# Nanobody design against a SixA phosphatase family protein from Thermoproteaceae

Target: MAEVLHSGKARARQTAEIFSRRLGAPVRKVDGLAPNDDPRIWASRAEALAADVMLVGHLPHLSRLASLLLVGDPQREVVKFRYSGVARLERGEAGWRLAWYVTPDIAP

Starting nanobody, numbered sequentially like the target: QVQLQESGGGLVQPGGSLRLSCAASGSISRFGAMGWYRQPPGKQREWVATINSRYNIYYADSVKGRFAISRDNAKNTVYLQMNDLKPEDTAVYYCNAFDPYGESWGQGTQVTVSS

Here is the predicted structure of the unmutated complex.
């Protein structure tokens, strides 16, 4: 994990700092992760990433971004984000795939 | 740290065209994404267009079909061709460059669309 990137809002920054400590990755504020930012900003950035990053943001933006990457339509919800949920998306030659999704409440 | 400098802004009549340039102080080939934002008078900065190193291009709905973004890695420059300009396109236009280890912003160039 190269970095934990967040919107700069207090809830997102605090969450990002927790993950930064757990993952041993630096934390940084970035533009484009606010609740109503256009998902195409981060779709463009994500498509060109050379390393793994964690994005700590907000709804509806994160849902729209996942939908845009996974199915090409930000309005077609394909990941139902819940409180503290984490989704891993991976880019392969055939496009983006959801590798896994977890929340704290699914732990046995 | 790469520095970005916008140019090509100015005053233009409605229906006119301008080409903005964003010159980088270093190689832009390593930036994953570059783009244009604008800040209209009295409003928040808004996204306009992006182009990434894999040649994916996205436009905001308000400019789609009128604006065209391109990059020239040999000249370390990103362009925004703006056609059919409207008064609502009046804003300070900013260039942005992103990779996982840094994000850079230009100082802005004023575009004014007025008769």
């Amino acid at each position: 994990m190269a970095e934990v990137l967040h919107s700069g809002k207090a809830r997102a920054r605090q969450t990002a700092e927790i993950f930064s400590r757990r993952l041993g990755a630096p934390v940084r504020k970035v533009d484009g992760l606010a609740p109503n930012d256009d998902p195409r900003i981060w779709a463009s950035r994500a498509e060109a990433l050379a390393a793994d990053v964690m994005l700590v943001g907000h709804l509806p933006h994160l849902s729209r971004l996942a939908s845009l990457l996974l199915v090409g339509d930000p309005q077609r919800e394909v990941v139902k984000f819940r409180y503290s949920g984490v989704a891993r998306l991976e880019r392969g030659e055939a496009g983006w795939r959801l590798a896994w999704y977890v929340t704290p409440d699914i732990a046995p | 740290q790469v520095q970005l400098q916008e140019s090509g802004g100015g005053l233009v009549q409605p229906g006119g065209s301008l080409r903005l340039s964003c010159a980088a102080s270093g190689s832009i080939s390593r930036f994953g994404a570059m783009g244009w934002y604008r800040q209209p008078p009295g409003k928040q900065r808004e996204w306009v267009a992006t182009i990434n190193s894999r040649y994916n291009i996205y436009y905001a709905d308000s400019v789609k079909g009128r604006f065209a973004i391109s990059r020239d890695n040999a000249k370390n420059t990103v362009y925004l061709q703006m056609n059919d300009l409207k008064p609502e396109d009046t804003a300070v236009y900013y260039c942005n460059a992103f990779d996982p280890y840094g994000e850079s912003w230009g100082q802005g160039t004023q575009v004014t669309v007025s008769s």

All structures and binding outcomes here are computed predictions, not measurements.

## Tyr101→Phe

Binder Tyr101, in CDR3, has no steady contact with the target. With Phe here, the starting design is predicted to be matched as a binder. The new ring only grazes target Arg28, so the hydroxyl seems dispensable in this setting. Tyr101 stays.

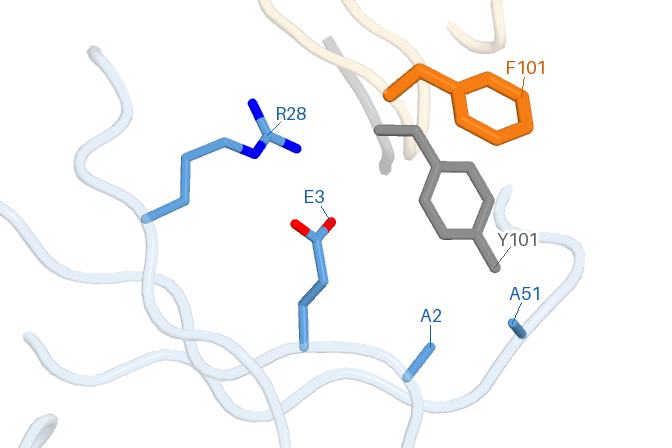
Tyr101→Phe near target Ala2, Glu3 and Arg28, with the old side chain gray, the new one orange and target residues blue. Each close-up shows one of several predicted models, with close polar atoms joined by dashes; the text goes by what most predictions agree on, which may be fewer bonds.

## Phe98→Gln

Phe98, also in CDR3, rests against target Trp42 and Arg45. Once Gln replaces it, the predicted interaction is severely undermined, and no reliable binding mode emerges. A flexible polar chain is probably a poor substitute for a ring beside tryptophan and arginine. Phe98 stays.

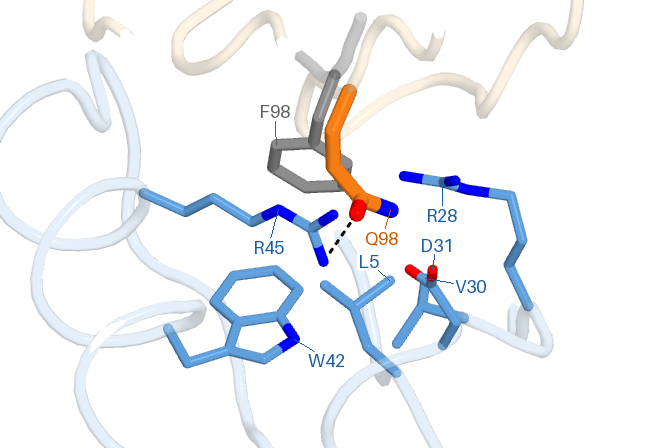
Phe98→Gln with target Leu5, Trp42 and Arg45.

## Tyr58→Ile

Tyr58, in CDR2, lies against target Arg40 and Ser44. The Ile variant should bind less tightly than the starting design. Ile reaches only Arg40, and hydrogen bonds from binder Thr50 and Tyr59 disappear despite new packing by CDR3. A branched chain likely covers this helix less well than a ring. The edit is dropped.

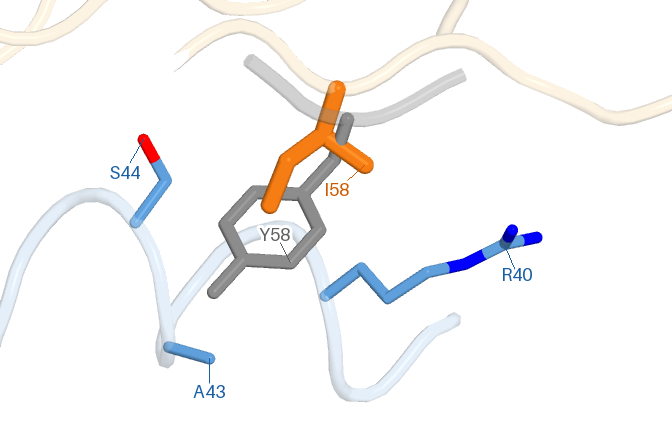
Tyr58→Ile with target Arg40, Ala43 and Ser44.

## Thr50→Ser

Thr50, in CDR2, touches and hydrogen-bonds to target Ser44. When you put Ser here, predicted affinity rises. Ser50 merely brushes that residue, while binder Tyr101 now meets target Ala2. Removing a methyl may ease crowding, though the contacts do not clearly explain the gain. This becomes the best design so far.

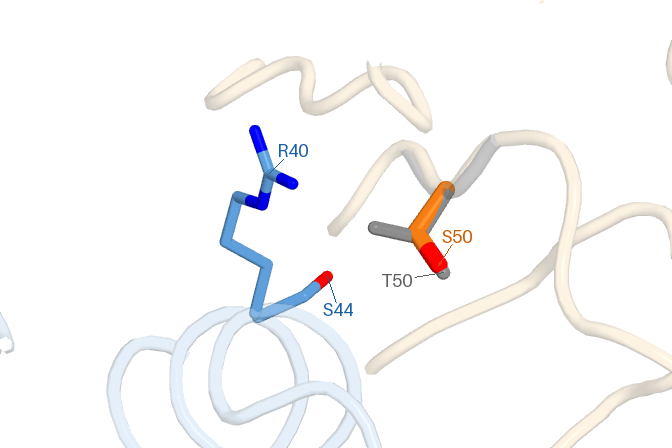
Thr50→Ser with target Arg40 and Ser44.

## Tyr58→Leu

In the Ser50 design, Tyr58 covers target Arg40, Ala43 and Ser44. The prediction for Leu flags a possible large affinity loss. Leu keeps Arg40 and Ser44 but misses Ala43. Together with Ile, this suggests that hydrophobicity alone cannot replace tyrosine's broad face. Tyr58 stays.

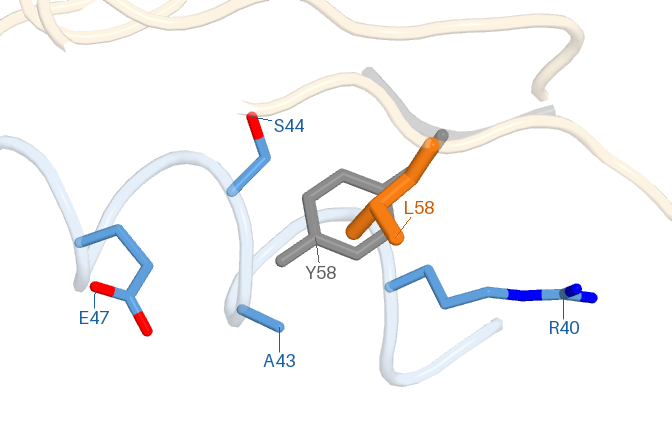
Tyr58→Leu with target Arg40, Ala43 and Ser44.

## Asn56→Arg

Asn56, in CDR2, just reaches target Glu47. If Arg goes in, the best design so far is expected to be equalled. Despite their opposite charges, Arg56 forms no lasting contact with Glu47, perhaps because it remains mobile in solvent. The edit is not kept.

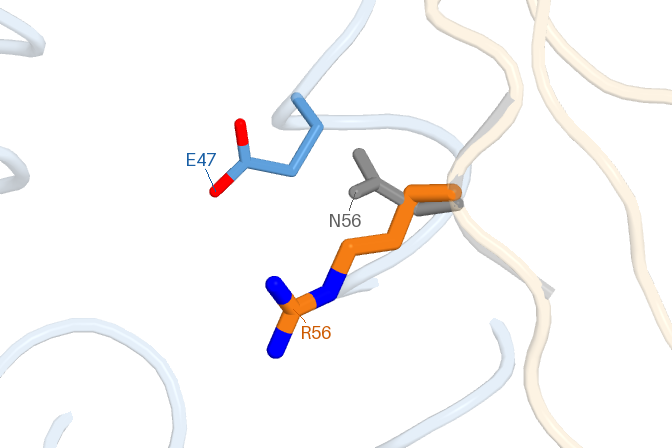
Asn56→Arg with target Glu47.

## Asn56→Ser

The same lightly engaged Asn56 now becomes Ser. The modelled interaction is preserved at about its previous strength. Ser56 hydrogen-bonds to target Glu47, as do binder Asn52 and Tyr58, while Tyr101 leaves target Ala2. Exposed hydrogen bonds may gain little because they replace bonds to water. Asn56 stays.

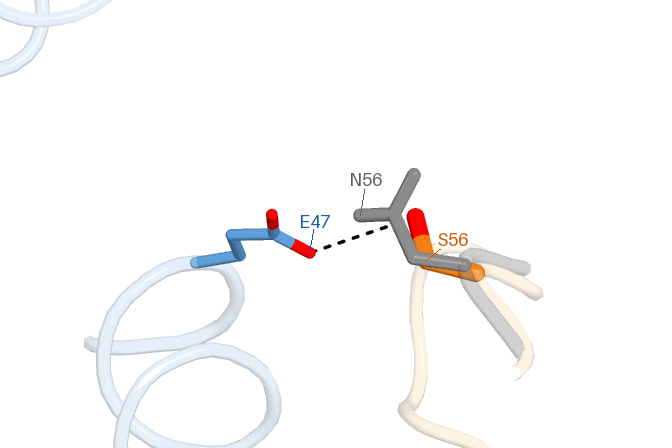
Asn56→Ser with target Glu47.

## Gly32→Met/Arg54→Trp

Gly32, in CDR1, skims target Ala48, and Arg54, in CDR2, sits near the like charge of target Arg91. This variant should bind far less tightly than the best design so far. It has no dependable modelled position on the target. Added bulk may crowd the end of the helix, but neither edit can be blamed alone. Both are dropped.

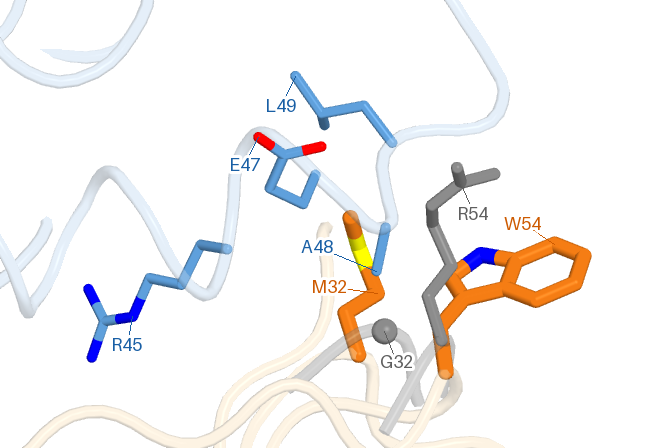
Gly32→Met/Arg54→Trp with target Glu47, Ala48 and Leu49.

## Phe98→Leu/Glu103→Asn

In CDR3, Phe98 contacts target Trp42 and Arg45, and Glu103 forms a salt bridge with that arginine. With both edits in the binder, predicted affinity falls sharply. Leu98 loses Trp42, and Asn103 hardly reaches target Asp31. Binder Asn96 loses its hydrogen bond to target Arg45, and the binder's own Arg45 loses its salt bridge to Asp31. Either edit could be responsible, and neither is kept.

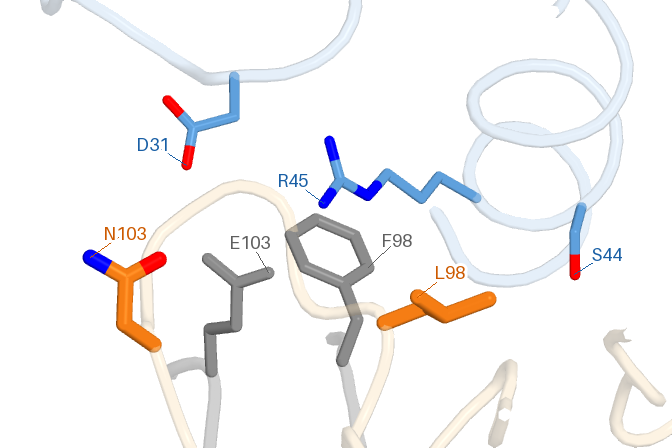
Phe98→Leu/Glu103→Asn with target Asp31, Ser44 and Arg45, the old binder laid onto the new pose.

## Tyr59→Ile

Tyr59, in CDR2, hydrogen-bonds to target Arg40 through its backbone. The forecast for Ile is little or no change in affinity. The bond survives, although CDR3 loses some packing. A backbone contact plausibly leaves the side chain free to vary. Tyr59 stays.

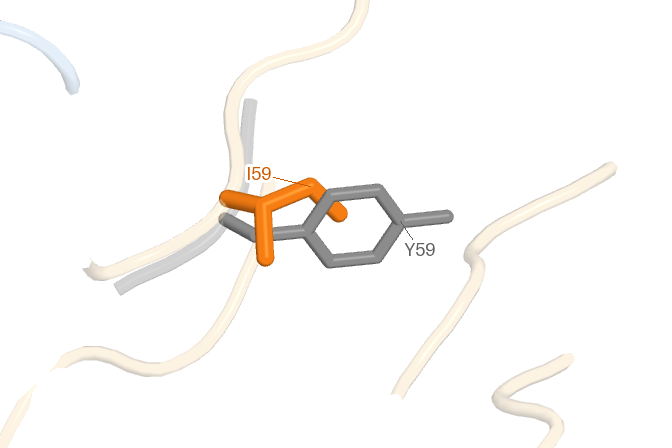
Tyr59→Ile, with no target residue close enough to be drawn.

## Gly32→Ser

Gly32 makes only glancing contact with target Ala48. If Ser alone is introduced, the best design so far is predicted to be matched. Ser32 and binder Arg54 both settle against Ala48, so there appears to be room for a small side chain, but little reward. Gly32 stays.

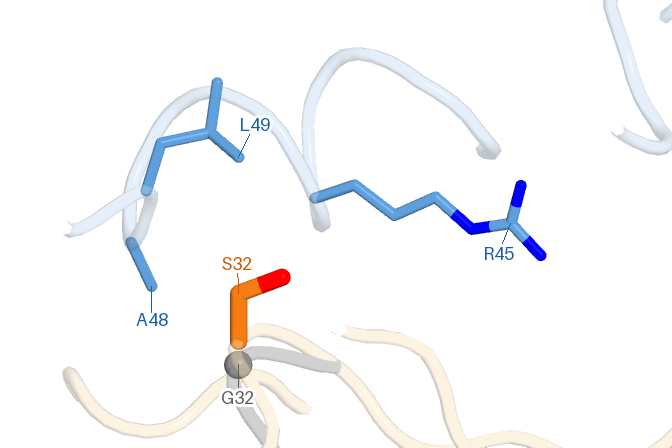
Gly32→Ser with target Arg45, Ala48 and Leu49.

## Glu103→Arg

Glu103 pairs with target Arg45. Once its charge is reversed, the computed interaction is greatly weakened. Arg103 forms a salt bridge to target Asp31, and binder Arg54 gains one to target Glu47. However, binder Arg45 loses Asp31, and binder Asn96 loses target Arg45. The added positive charge probably competes for the aspartate while repelling the target's arginine. The edit is dropped.

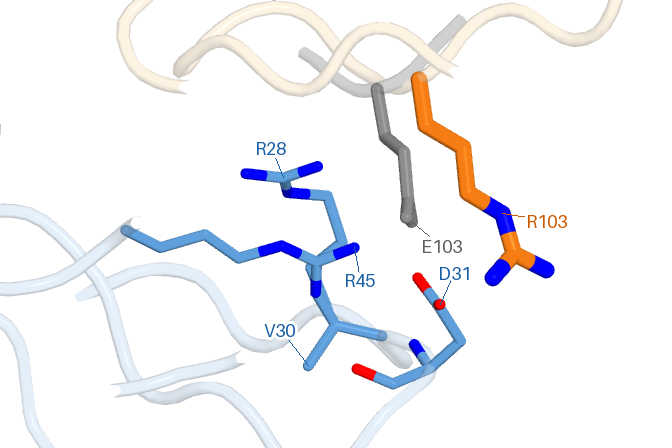
Glu103→Arg with target Arg28, Asp31 and Arg45.

## Phe98→Tyr/Gly102→Leu

Phe98 sits on target Trp42 and Arg45, while Gly102, also in CDR3, grazes target Arg28. This variant should bind more tightly than the best design so far. Tyr98 keeps both contacts and adds target Leu5, whereas Leu102 still only brushes Arg28. Binder Tyr37 hydrogen-bonds to target Asp31 and Tyr101 to the backbone of target Ala2, though Pro100 loses its bond to Arg28. The loop may fit better overall, but the credit cannot be divided. Both edits are carried forward.

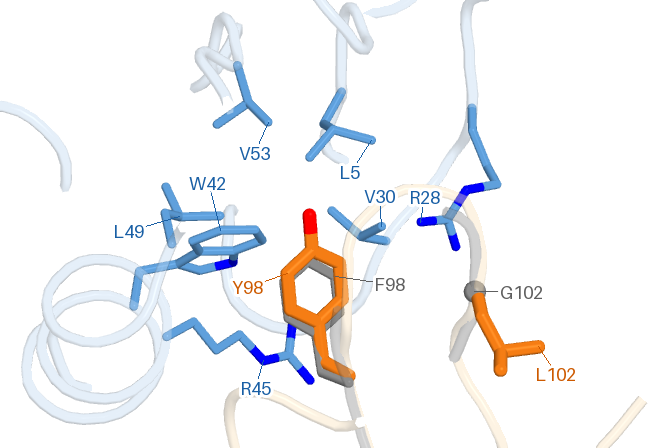
Phe98→Tyr/Gly102→Leu with target Leu5, Arg28, Trp42 and Arg45.

## Ala33→Val

Ala33, in CDR1, lies against target Arg45. When you put Val here, predicted affinity drops steeply. Val also touches target Ser44, but the newly gained contacts with target Leu5, Asp31 and the Ala2 backbone are lost. Two extra methyl groups likely wedge the surfaces out of alignment. Ala33 stays.

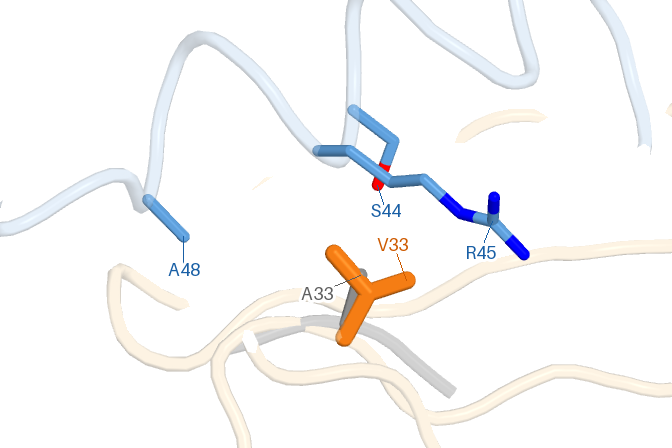
Ala33→Val with target Ser44, Arg45 and Ala48.

## Glu103→Tyr

Glu103 holds a salt bridge to target Arg45 and a hydrogen bond to the backbone of target Asp31. The prediction for Tyr flags a possible affinity gain. Tyr103 lies against target Arg28 and Val30, keeps the backbone bond and adds another to Asp31. Binder Tyr37 now bonds to target Arg45, though binder Arg45 loses its salt bridge.

A negative charge is thus not essential here. Tyrosine probably compensates by combining broad packing with hydrogen bonding, which neither Asn nor Arg achieved. This becomes the best design so far.

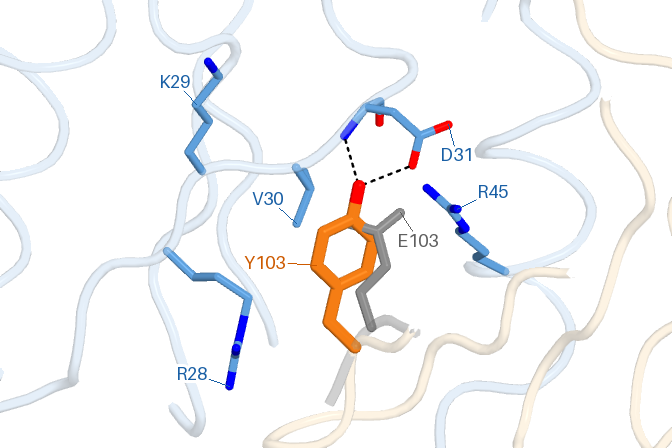
Glu103→Tyr with target Arg28, Val30, Asp31 and Arg45.

## Gly32→Glu/Ser53→Tyr

Gly32 and CDR2's Ser53 both lightly touch target Ala48. If these edits go ahead, the best design so far is predicted to remain by far the better binder. The variant finds no convincing docked arrangement. Crowding near Ala48 or repulsion from target Glu47 could contribute, but the edits are not tested separately. Both are dropped.

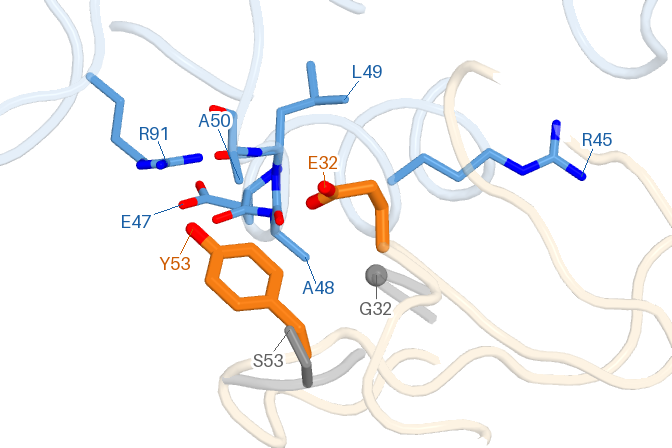
Gly32→Glu/Ser53→Tyr with target Glu47, Ala48 and Arg91, the variant laid onto the earlier design's pose.

## Asn96→Gly

Asn96, in CDR3, hydrogen-bonds to target Arg45. Once it becomes Gly, the modelled interaction is badly undermined. Gly makes no steady target contact, so the arginine loses a partner, and the base of the loop may also become too flexible. Asn96 stays.

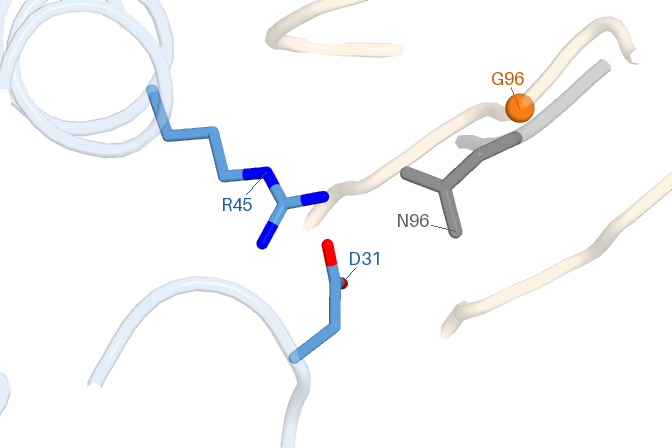
Asn96→Gly with target Asp31 and Arg45.

## The final design

The best design overall carries Thr50→Ser/Phe98→Tyr/Gly102→Leu/Glu103→Tyr. It is predicted to bind far better than the starting nanobody, with a confidently modelled interface.

Final sequence: QVQLQESGGGLVQPGGSLRLSCAASGSISRFGAMGWYRQPPGKQREWVASINSRYNIYYADSVKGRFAISRDNAKNTVYLQMNDLKPEDTAVYYCNAYDPYLYSWGQGTQVTVSS

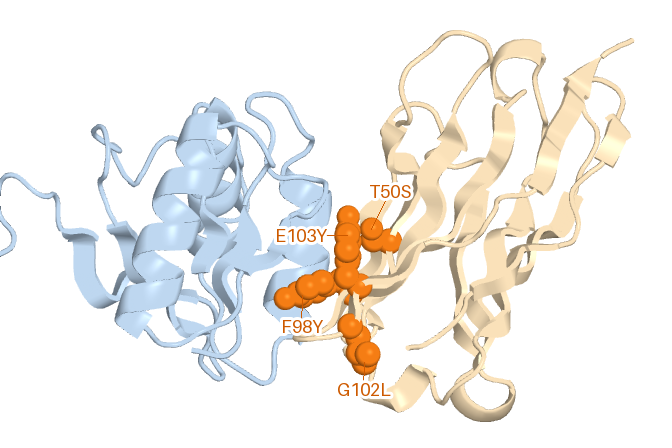
The whole final complex, with the target pale blue, the binder pale orange and side chains that differ from the start as orange spheres.

## What this target wants from a binder

The predictions favor a close fit around target Arg45: small Ala at binder position 33, hydrogen-bonding Asn at 96, and an aromatic ring at 98 that also reaches target Trp42. They favor Tyr at 103 for packing on target Arg28 and Val30 and bonding to Asp31. Along the helix bearing target Arg40 and Ser44, they prefer Tyr at binder position 58 and Ser over Thr at 50.

Binder Tyr37, Trp47, Asn52, Asp61 and Trp105 also carry the modelled interface, though they are never varied. Leu102 is supported only alongside Tyr98. Positions 56, 59 and 101 tolerate the replacements tried, and 32 accepts Ser.

The predictions argue against branched aliphatic chains at 33 and 58, Gly at 96, Gln at 98, Arg at 103, and pairs of larger residues near target Ala48. They favor a new contact only as part of a good overall fit, since an added salt bridge or hydrogen bond does not by itself raise predicted affinity.